The starting design is an 87-residue minibinder that sits against a bacterial spore coat protein U domain-containing protein, pairing two of its own strands with strands of the target. Everything said here about binding, structures and rankings alike, is computed rather than measured.

Target sequence: MRRIAIALTGLALLTAPAFAETLERTVKANSRSAIGGFLSYEVDTCYAADIPDVKVRQSPAHGTIQILPHEQALSQDSRCPGKKVRGLAYVYTPQRGYKGADEVVLDVPWRSNDLNPPTTLTYTYRIRVE

Starting design: DVEIEIDGEPAEVLDEIPLPDGSTLYKVRTASGRELYVLEPSDDAESKHPTLIRFIDEVEVRTADLTLRLWVDSDGNLYAMLTDPNQ

Backbone model:
Amino acid sequence: MRRIAIALTGLALLTAPAFAETLERTVKANSRSAIGGFLSYEVDTCYAADIPDVKVRQSPAHGTIQILPHEQALSQDSRCPGKKVRGLAYVYTPQRGYKGADEVVLDVPWRSNDLNPPTTLTYTYRIRVE
Amino acid sequence: DVEIEIDGEPAEVLDEIPLPDGSTLYKVRTASGRELYVLEPSDDAESKHPTLIRFIDEVEVRTADLTLRLWVDSDGNLYAMLTDPNQ
């Protein structure tokens, strides 16, 4: 039997979301790879939330990045198994023959609800091409 | 089977919602009748501390492969956002 005990007054400090993240990715040389994406939905209905206008803050130095429409099926364990939700995929293509480090920085406009101020989530992808 | 206490009092589990990152979301009713969501992060998460999702709050779970972000809007609807490298 598992137990979870929570005190209401102490929890906000442990749960603050980050507005910036750095993610590590390894991709194959001479190949296109999805290095990330965006998927958002309402949990009870599984209806897709709005798709943000993602901006490239920093283009890769040794390749290209594309921000493309993408549908993803929710897992069989979810409330809506197999339901396709529209989102985005971030597709990186290294220059032919390149091996080594690269980097992409994306800005995702973000507003969780109408009572919160709008903000930007910044994602840095540190890429190793091998 | 899970027992949930909030401020030392048992809470009734109304729903158990598995999420795509392997986390579990519990809808609970407190002894005072308040309905809340308790997030139990996946075993793969960087932080495994259970978390309440309060009105207008946002919470985040990171794993090696993806980040899950959860929030409740002004109408009480719960949303999930995933940044997924396996697309």

The binder's first strand runs along target Arg2 to Ile6, and its eighth strand makes backbone hydrogen bonds along target Leu39 to Val43. Side chains from its sixth, seventh and eighth strands gather around target Trp110, while its second strand reaches target Arg79. Each variant is built on the best design so far, the incumbent, and compared with it.

The variant E5T, D7E, D84N ranks higher than the start and becomes the incumbent. Binder Thr5 and Glu7 preserve the backbone pairing with the target's N-terminal strand, though position 5 stops touching target Ala5. The larger change is in the binder's tail, where Asp84 hydrogen bonds to target Gln72 but Asn84 lies against target Gly36 and Tyr125, bonding to Tyr125 and the backbone of Gly37. A better anchored tail may explain the gain, although none of the replacements is tested alone.

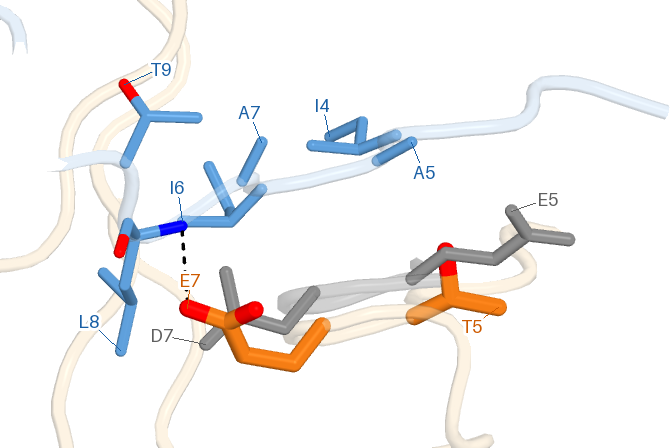
D7E and E5T beside target Ile4 to Thr9, with old side chains in gray, new ones in orange and target residues in blue. Here and below, any dashes link polar atoms that lie close in one sampled model; the description keeps to bonds found in a majority of the models.

Adding P20E, N77K and Y79F gives a design that ranks higher, and all three carry forward. Binder Pro20, in a loop, only grazes target Tyr41, whereas Glu20 rests on target Leu74 and Ser75 and hydrogen bonds to the serine's side chain and backbone, which proline's ring cannot do. On the eighth strand, Lys77 and Phe79 stay against target Glu42, and Phe79 also meets target Tyr41. Either region could contribute.

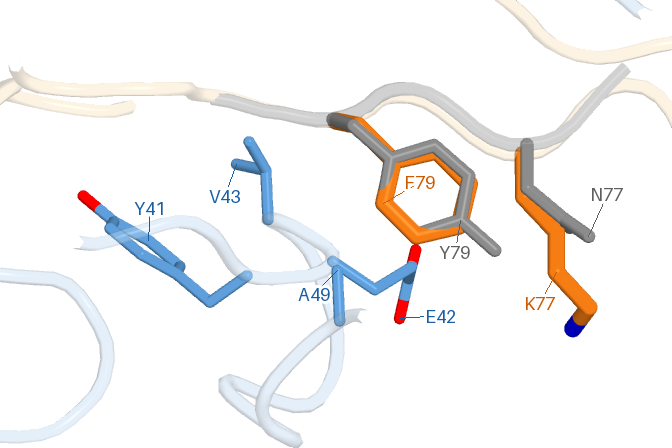
Y79F and N77K with target Tyr41, Glu42, Val43 and Ala49.

On its own, I56G ranks higher and is kept. In the binder's sixth strand, Ile56 makes a backbone hydrogen bond to target Asn116, a residue that Gly56 only brushes in this model. The gain belongs to this replacement, but the contacts do not explain it.

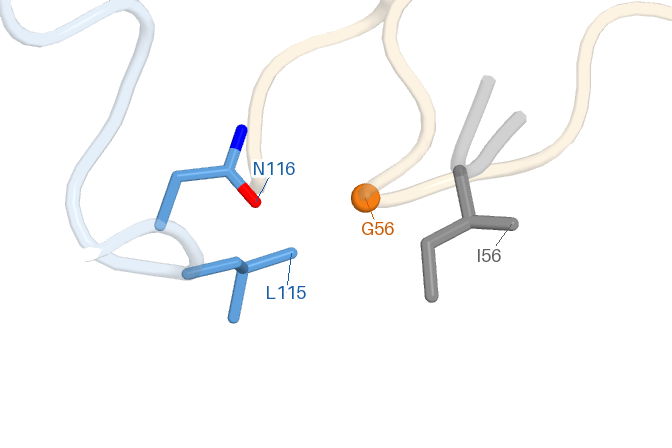
I56G near target Leu115 and Asn116.

With T5E, T63V and K77N, the design ranks far lower, and the incumbent stands. Beforehand, binder Thr5 pairs with target Ile6, Lys77 lies against target Glu42, and Thr63 has no lasting contact. The variant cannot be placed reliably on the target, so there are no new contacts to read. Glu5 and Asn77 both occur in the starting design, so neither rules out a modelled complex in itself.

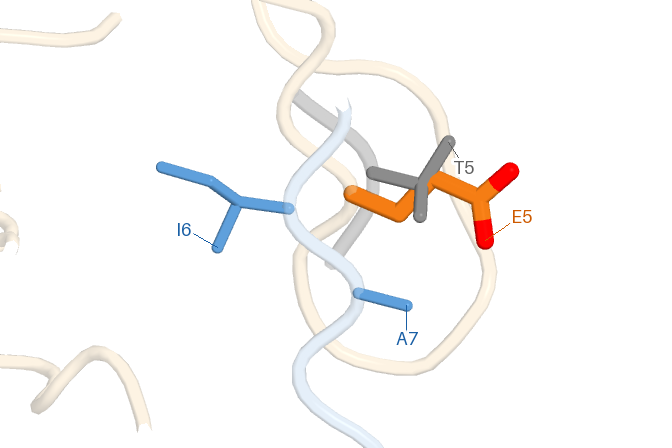
T5E overlaid on the incumbent's pose, beside target Ile6 and Ala7.

The single replacement L82I ranks about level with the incumbent and is not adopted. Either residue at this eighth-strand position pairs with the backbone of target Leu39 and packs against it. The site appears to accept both shapes of this aliphatic side chain.

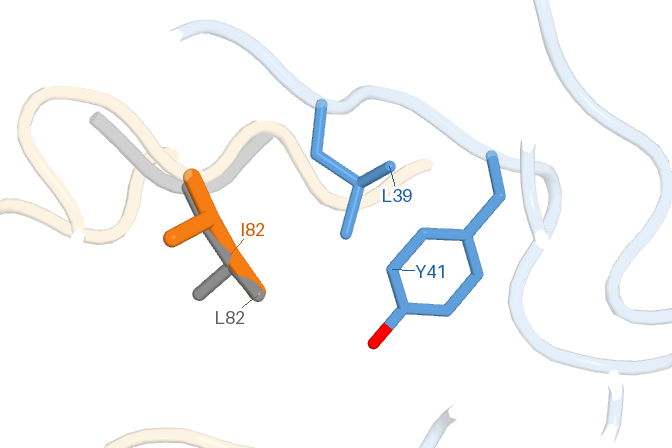
L82I beside target Leu39 and Tyr41.

Together, I17R and L82V rank far lower and are dropped. Binder Ile17, on the second strand, lies against target Val43 and Arg79. Arg17 gains a salt bridge to target Asp44, but leaves Val43 and brings a positive charge close to Arg79. The shorter Val82 keeps the backbone bond to target Leu39 and loses the packing. Charge repulsion and lost hydrophobic contact are both plausible causes.

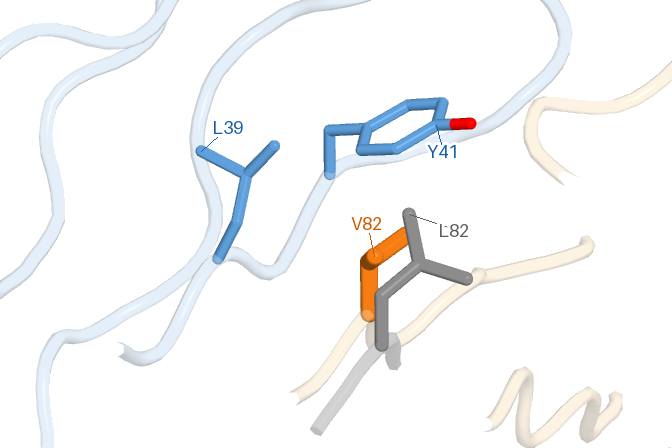
L82V beside target Leu39 and Tyr41.

The variant carrying E7R, E20D and A80I ranks far lower, leaving the incumbent in place. Binder Arg7 engages target Ile6 and Leu8, where Glu7 only skims Leu8 in the incumbent's model. Asp20 retains the hydrogen bonds to target Ser75, and Ile80 adds target Val43 to alanine's contact with Tyr41. Nothing in these contacts accounts for the drop, so added contacts are no guarantee of a higher rank.

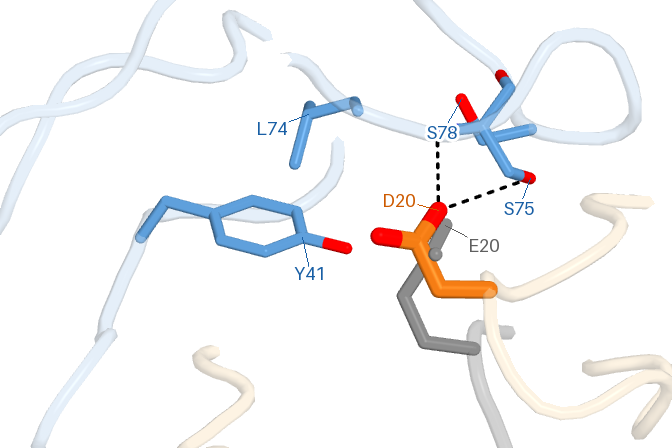
E20D among target Tyr41, Leu74, Ser75 and Ser78.

Combining G56Y, E58D and L82P yields a variant that ranks far lower and is discarded. No dependable binding arrangement is predicted. In the incumbent, binder Gly56 hardly meets the target, Glu58 hydrogen bonds to target Trp110, and Leu82 pairs with target Leu39. Proline has no backbone amide hydrogen and may disrupt that pairing, though the shorter reach of Asp58 or the bulk of Tyr56 could also matter.

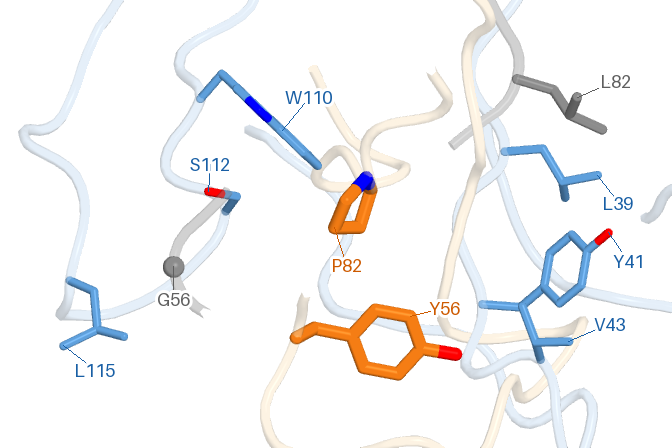
G56Y and L82P overlaid on the incumbent's pose, with target Leu39, Tyr41, Trp110 and Leu115.

M81S alone leaves the rank essentially unchanged, so the incumbent keeps its methionine. From the eighth strand, binder Met81 touches target Phe38, Ser40, Trp110 and Leu121. Ser81 keeps all but Leu121, while binder Arg69 gains contact with target Trp110 and binder Thr83 bonds to target Tyr123. The long side chain seems dispensable, perhaps because its neighbours compensate.

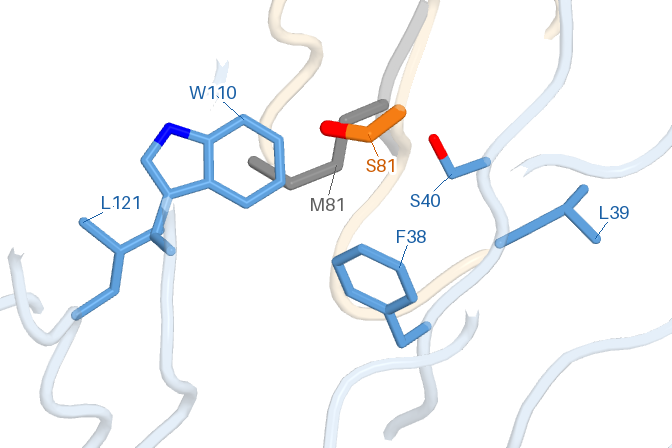
M81S facing target Phe38, Ser40, Trp110 and Leu121.

D1S, L78A and L82I together rank higher and form the new incumbent. Binder Asp1 rests against target Met1, whereas Ser1 makes a backbone hydrogen bond with target Arg2. Ala78 keeps the backbone pairing with target Val43 but gives up leucine's packing there, and binder Leu19 now touches that valine. Ile82 holds target Leu39 as leucine does. Since L82I alone is neutral, the gain probably involves the other replacements or the combination.

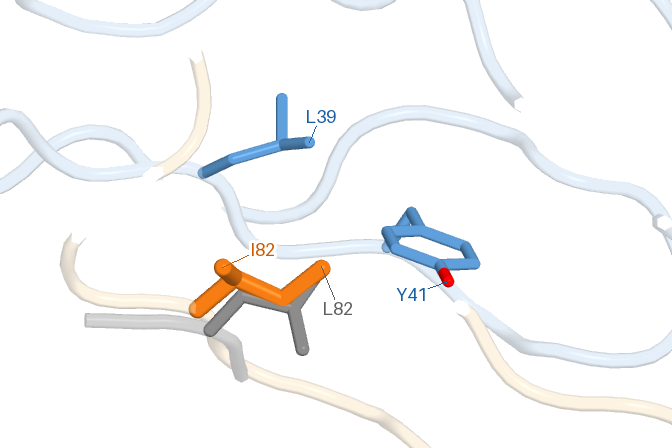
L82I with target Leu39 and Tyr41.

The set T5E, F55D, M81K ranks lower and is not carried forward. Binder Glu5 keeps its strand pairing and adds a salt bridge to target Arg3. However, Asp55 loses the loop contacts that Phe55 makes with target Asn113 and Leu115, and Lys81 loses target Leu121 while placing a charged side chain by target Phe38 and Trp110. Putting charges at these largely nonpolar sites may cost more than the salt bridge returns.

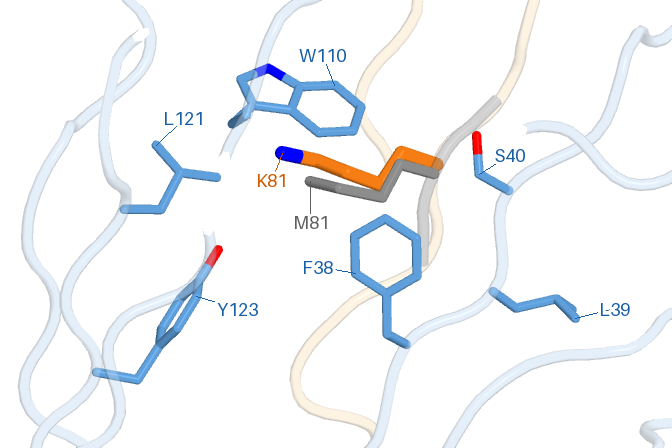
M81K among target Phe38, Ser40, Trp110, Leu121 and Tyr123.

Pairing M81S with T83F produces a variant that ranks higher and takes over as incumbent. Binder Thr83 touches target Tyr123 and pairs with the backbone of Gly37. Phe83 loses that bond but spreads its ring across target Phe38, Trp110, Leu121 and Tyr123, a hydrophobic, mostly aromatic patch. Binder Ser81 now hydrogen bonds to target Ser40. Because M81S alone is neutral in an earlier incumbent, Phe83 is the likely source of the gain, possibly using room that the serine leaves.

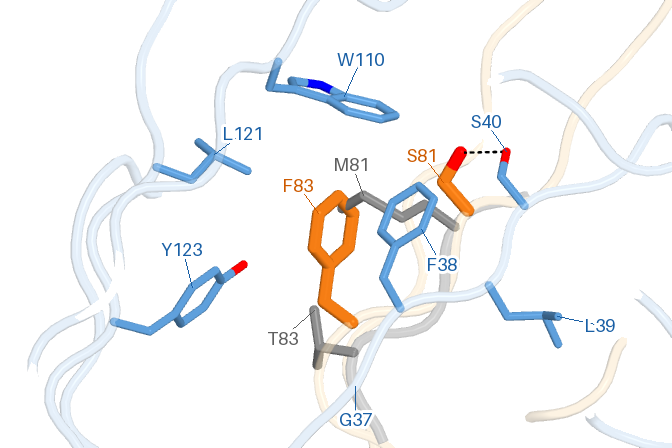
T83F and M81S with target Phe38, Ser40, Trp110, Leu121 and Tyr123.

A variant with D15E, K77A and P85D ranks far lower and is set aside. In the incumbent, binder Asp15 forms a salt bridge with target Arg79 while lying near the like-charged Asp44, Lys77 meets target Glu42, and Pro85 rests on target Gly37. The variant's position on the target is too uncertain to show which of these contacts suffers.

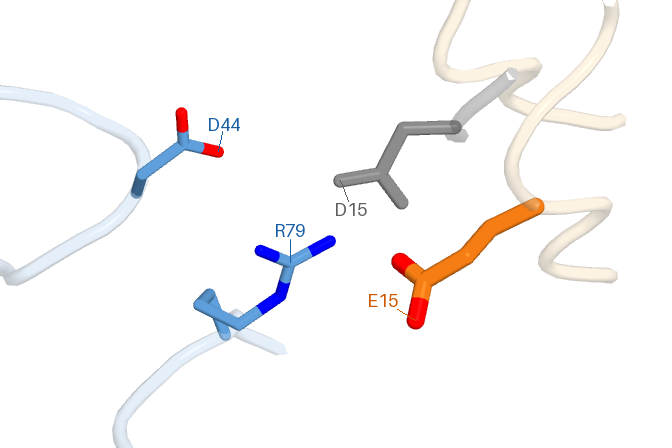
D15E overlaid on the incumbent's pose, near target Asp44 and Arg79.

After E3V, T5F and K77L, the design ranks far lower, and the incumbent stays. Here too the prediction settles on no trustworthy complex. Binder Glu3 and Thr5 normally pair with the target's N-terminal strand, and Glu3 forms a salt bridge with target Arg3 that valine cannot make. Leu77 removes a positive charge beside target Glu42. Lost charge complementarity is one possible reason.

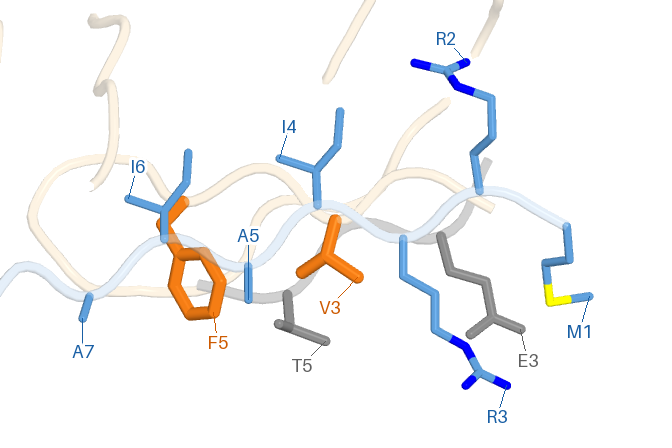
E3V and T5F overlaid on the incumbent's pose, along target Met1 to Ala7.

E20M ranks about the same as the incumbent and is not retained. Binder Met20 gives up glutamate's hydrogen bonds to target Ser75 and makes only glancing contact nearby, while binder Leu19 picks up target Val43. Those hydrogen bonds therefore seem inessential, which cautions against crediting them for the earlier gain that includes P20E.

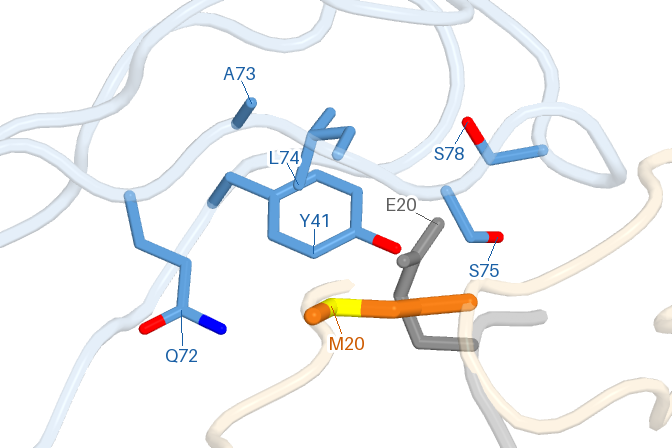
E20M near target Tyr41, Gln72, Leu74, Ser75 and Ser78.

Y37S with N84S makes no clear difference to the rank, and neither is kept. Binder Tyr37, on the fourth strand, scarcely reaches target Asp44, and Ser37 has no stable partner. Like Asn84, binder Ser84 bonds to target Gly37 and Tyr125. It loses contact with target Leu23 and Gly36 but adds a backbone hydrogen bond to target Arg25. Either small polar residue appears able to hold the tail.

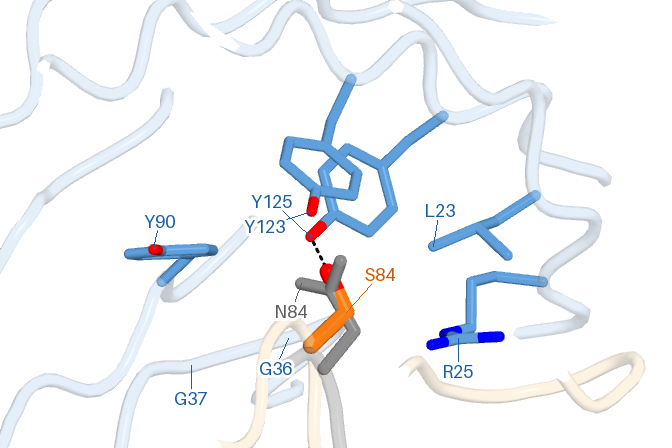
N84S among target Leu23, Arg25, Gly36, Gly37 and Tyr125.

The best design overall is the incumbent formed by M81S and T83F. It carries D1S, E5T, D7E, P20E, I56G, N77K, L78A, Y79F, M81S, L82I, T83F and D84N, ranks far higher than the start, and has a confidently predicted interface.

Final design: SVEITIEGEPAEVLDEIPLEDGSTLYKVRTASGRELYVLEPSDDAESKHPTLIRFGDEVEVRTADLTLRLWVDSDGKAFASIFNPNQ

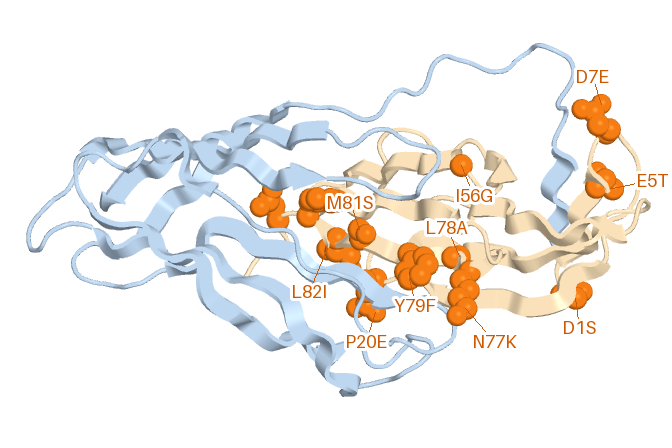
The whole final complex, with the target in pale blue, the binder in pale orange and side chains that differ from the start as orange spheres.

Against this target, the predictions favor a binder that pairs strands in two places, with positions 1 to 7 along target Arg2 to Ile6 and positions 78 to 84 along target Gly37 to Val43. On the latter stretch they favor an aromatic ring at binder position 83, alongside a small Ser81, to cover target Phe38, Trp110, Leu121 and Tyr123. Leucine or isoleucine suits position 82 against target Leu39, and asparagine or serine suits position 84 by target Tyr125. Elsewhere, glycine is preferred to isoleucine at binder position 56, and position 20 accepts glutamate or methionine.

The best-ranked design also keeps hydrophobic Ile17 and Phe55 against target Val43 and Leu115, and sets binder Glu3, Asp15 and Lys77 opposite target Arg3, Arg79 and Glu42, respectively. Every variant that removes Lys77 ranks far lower, though always with other replacements present. With the same caveat, the predictions argue against proline or valine at binder position 82 and against charged side chains at positions 17, 55 and 81.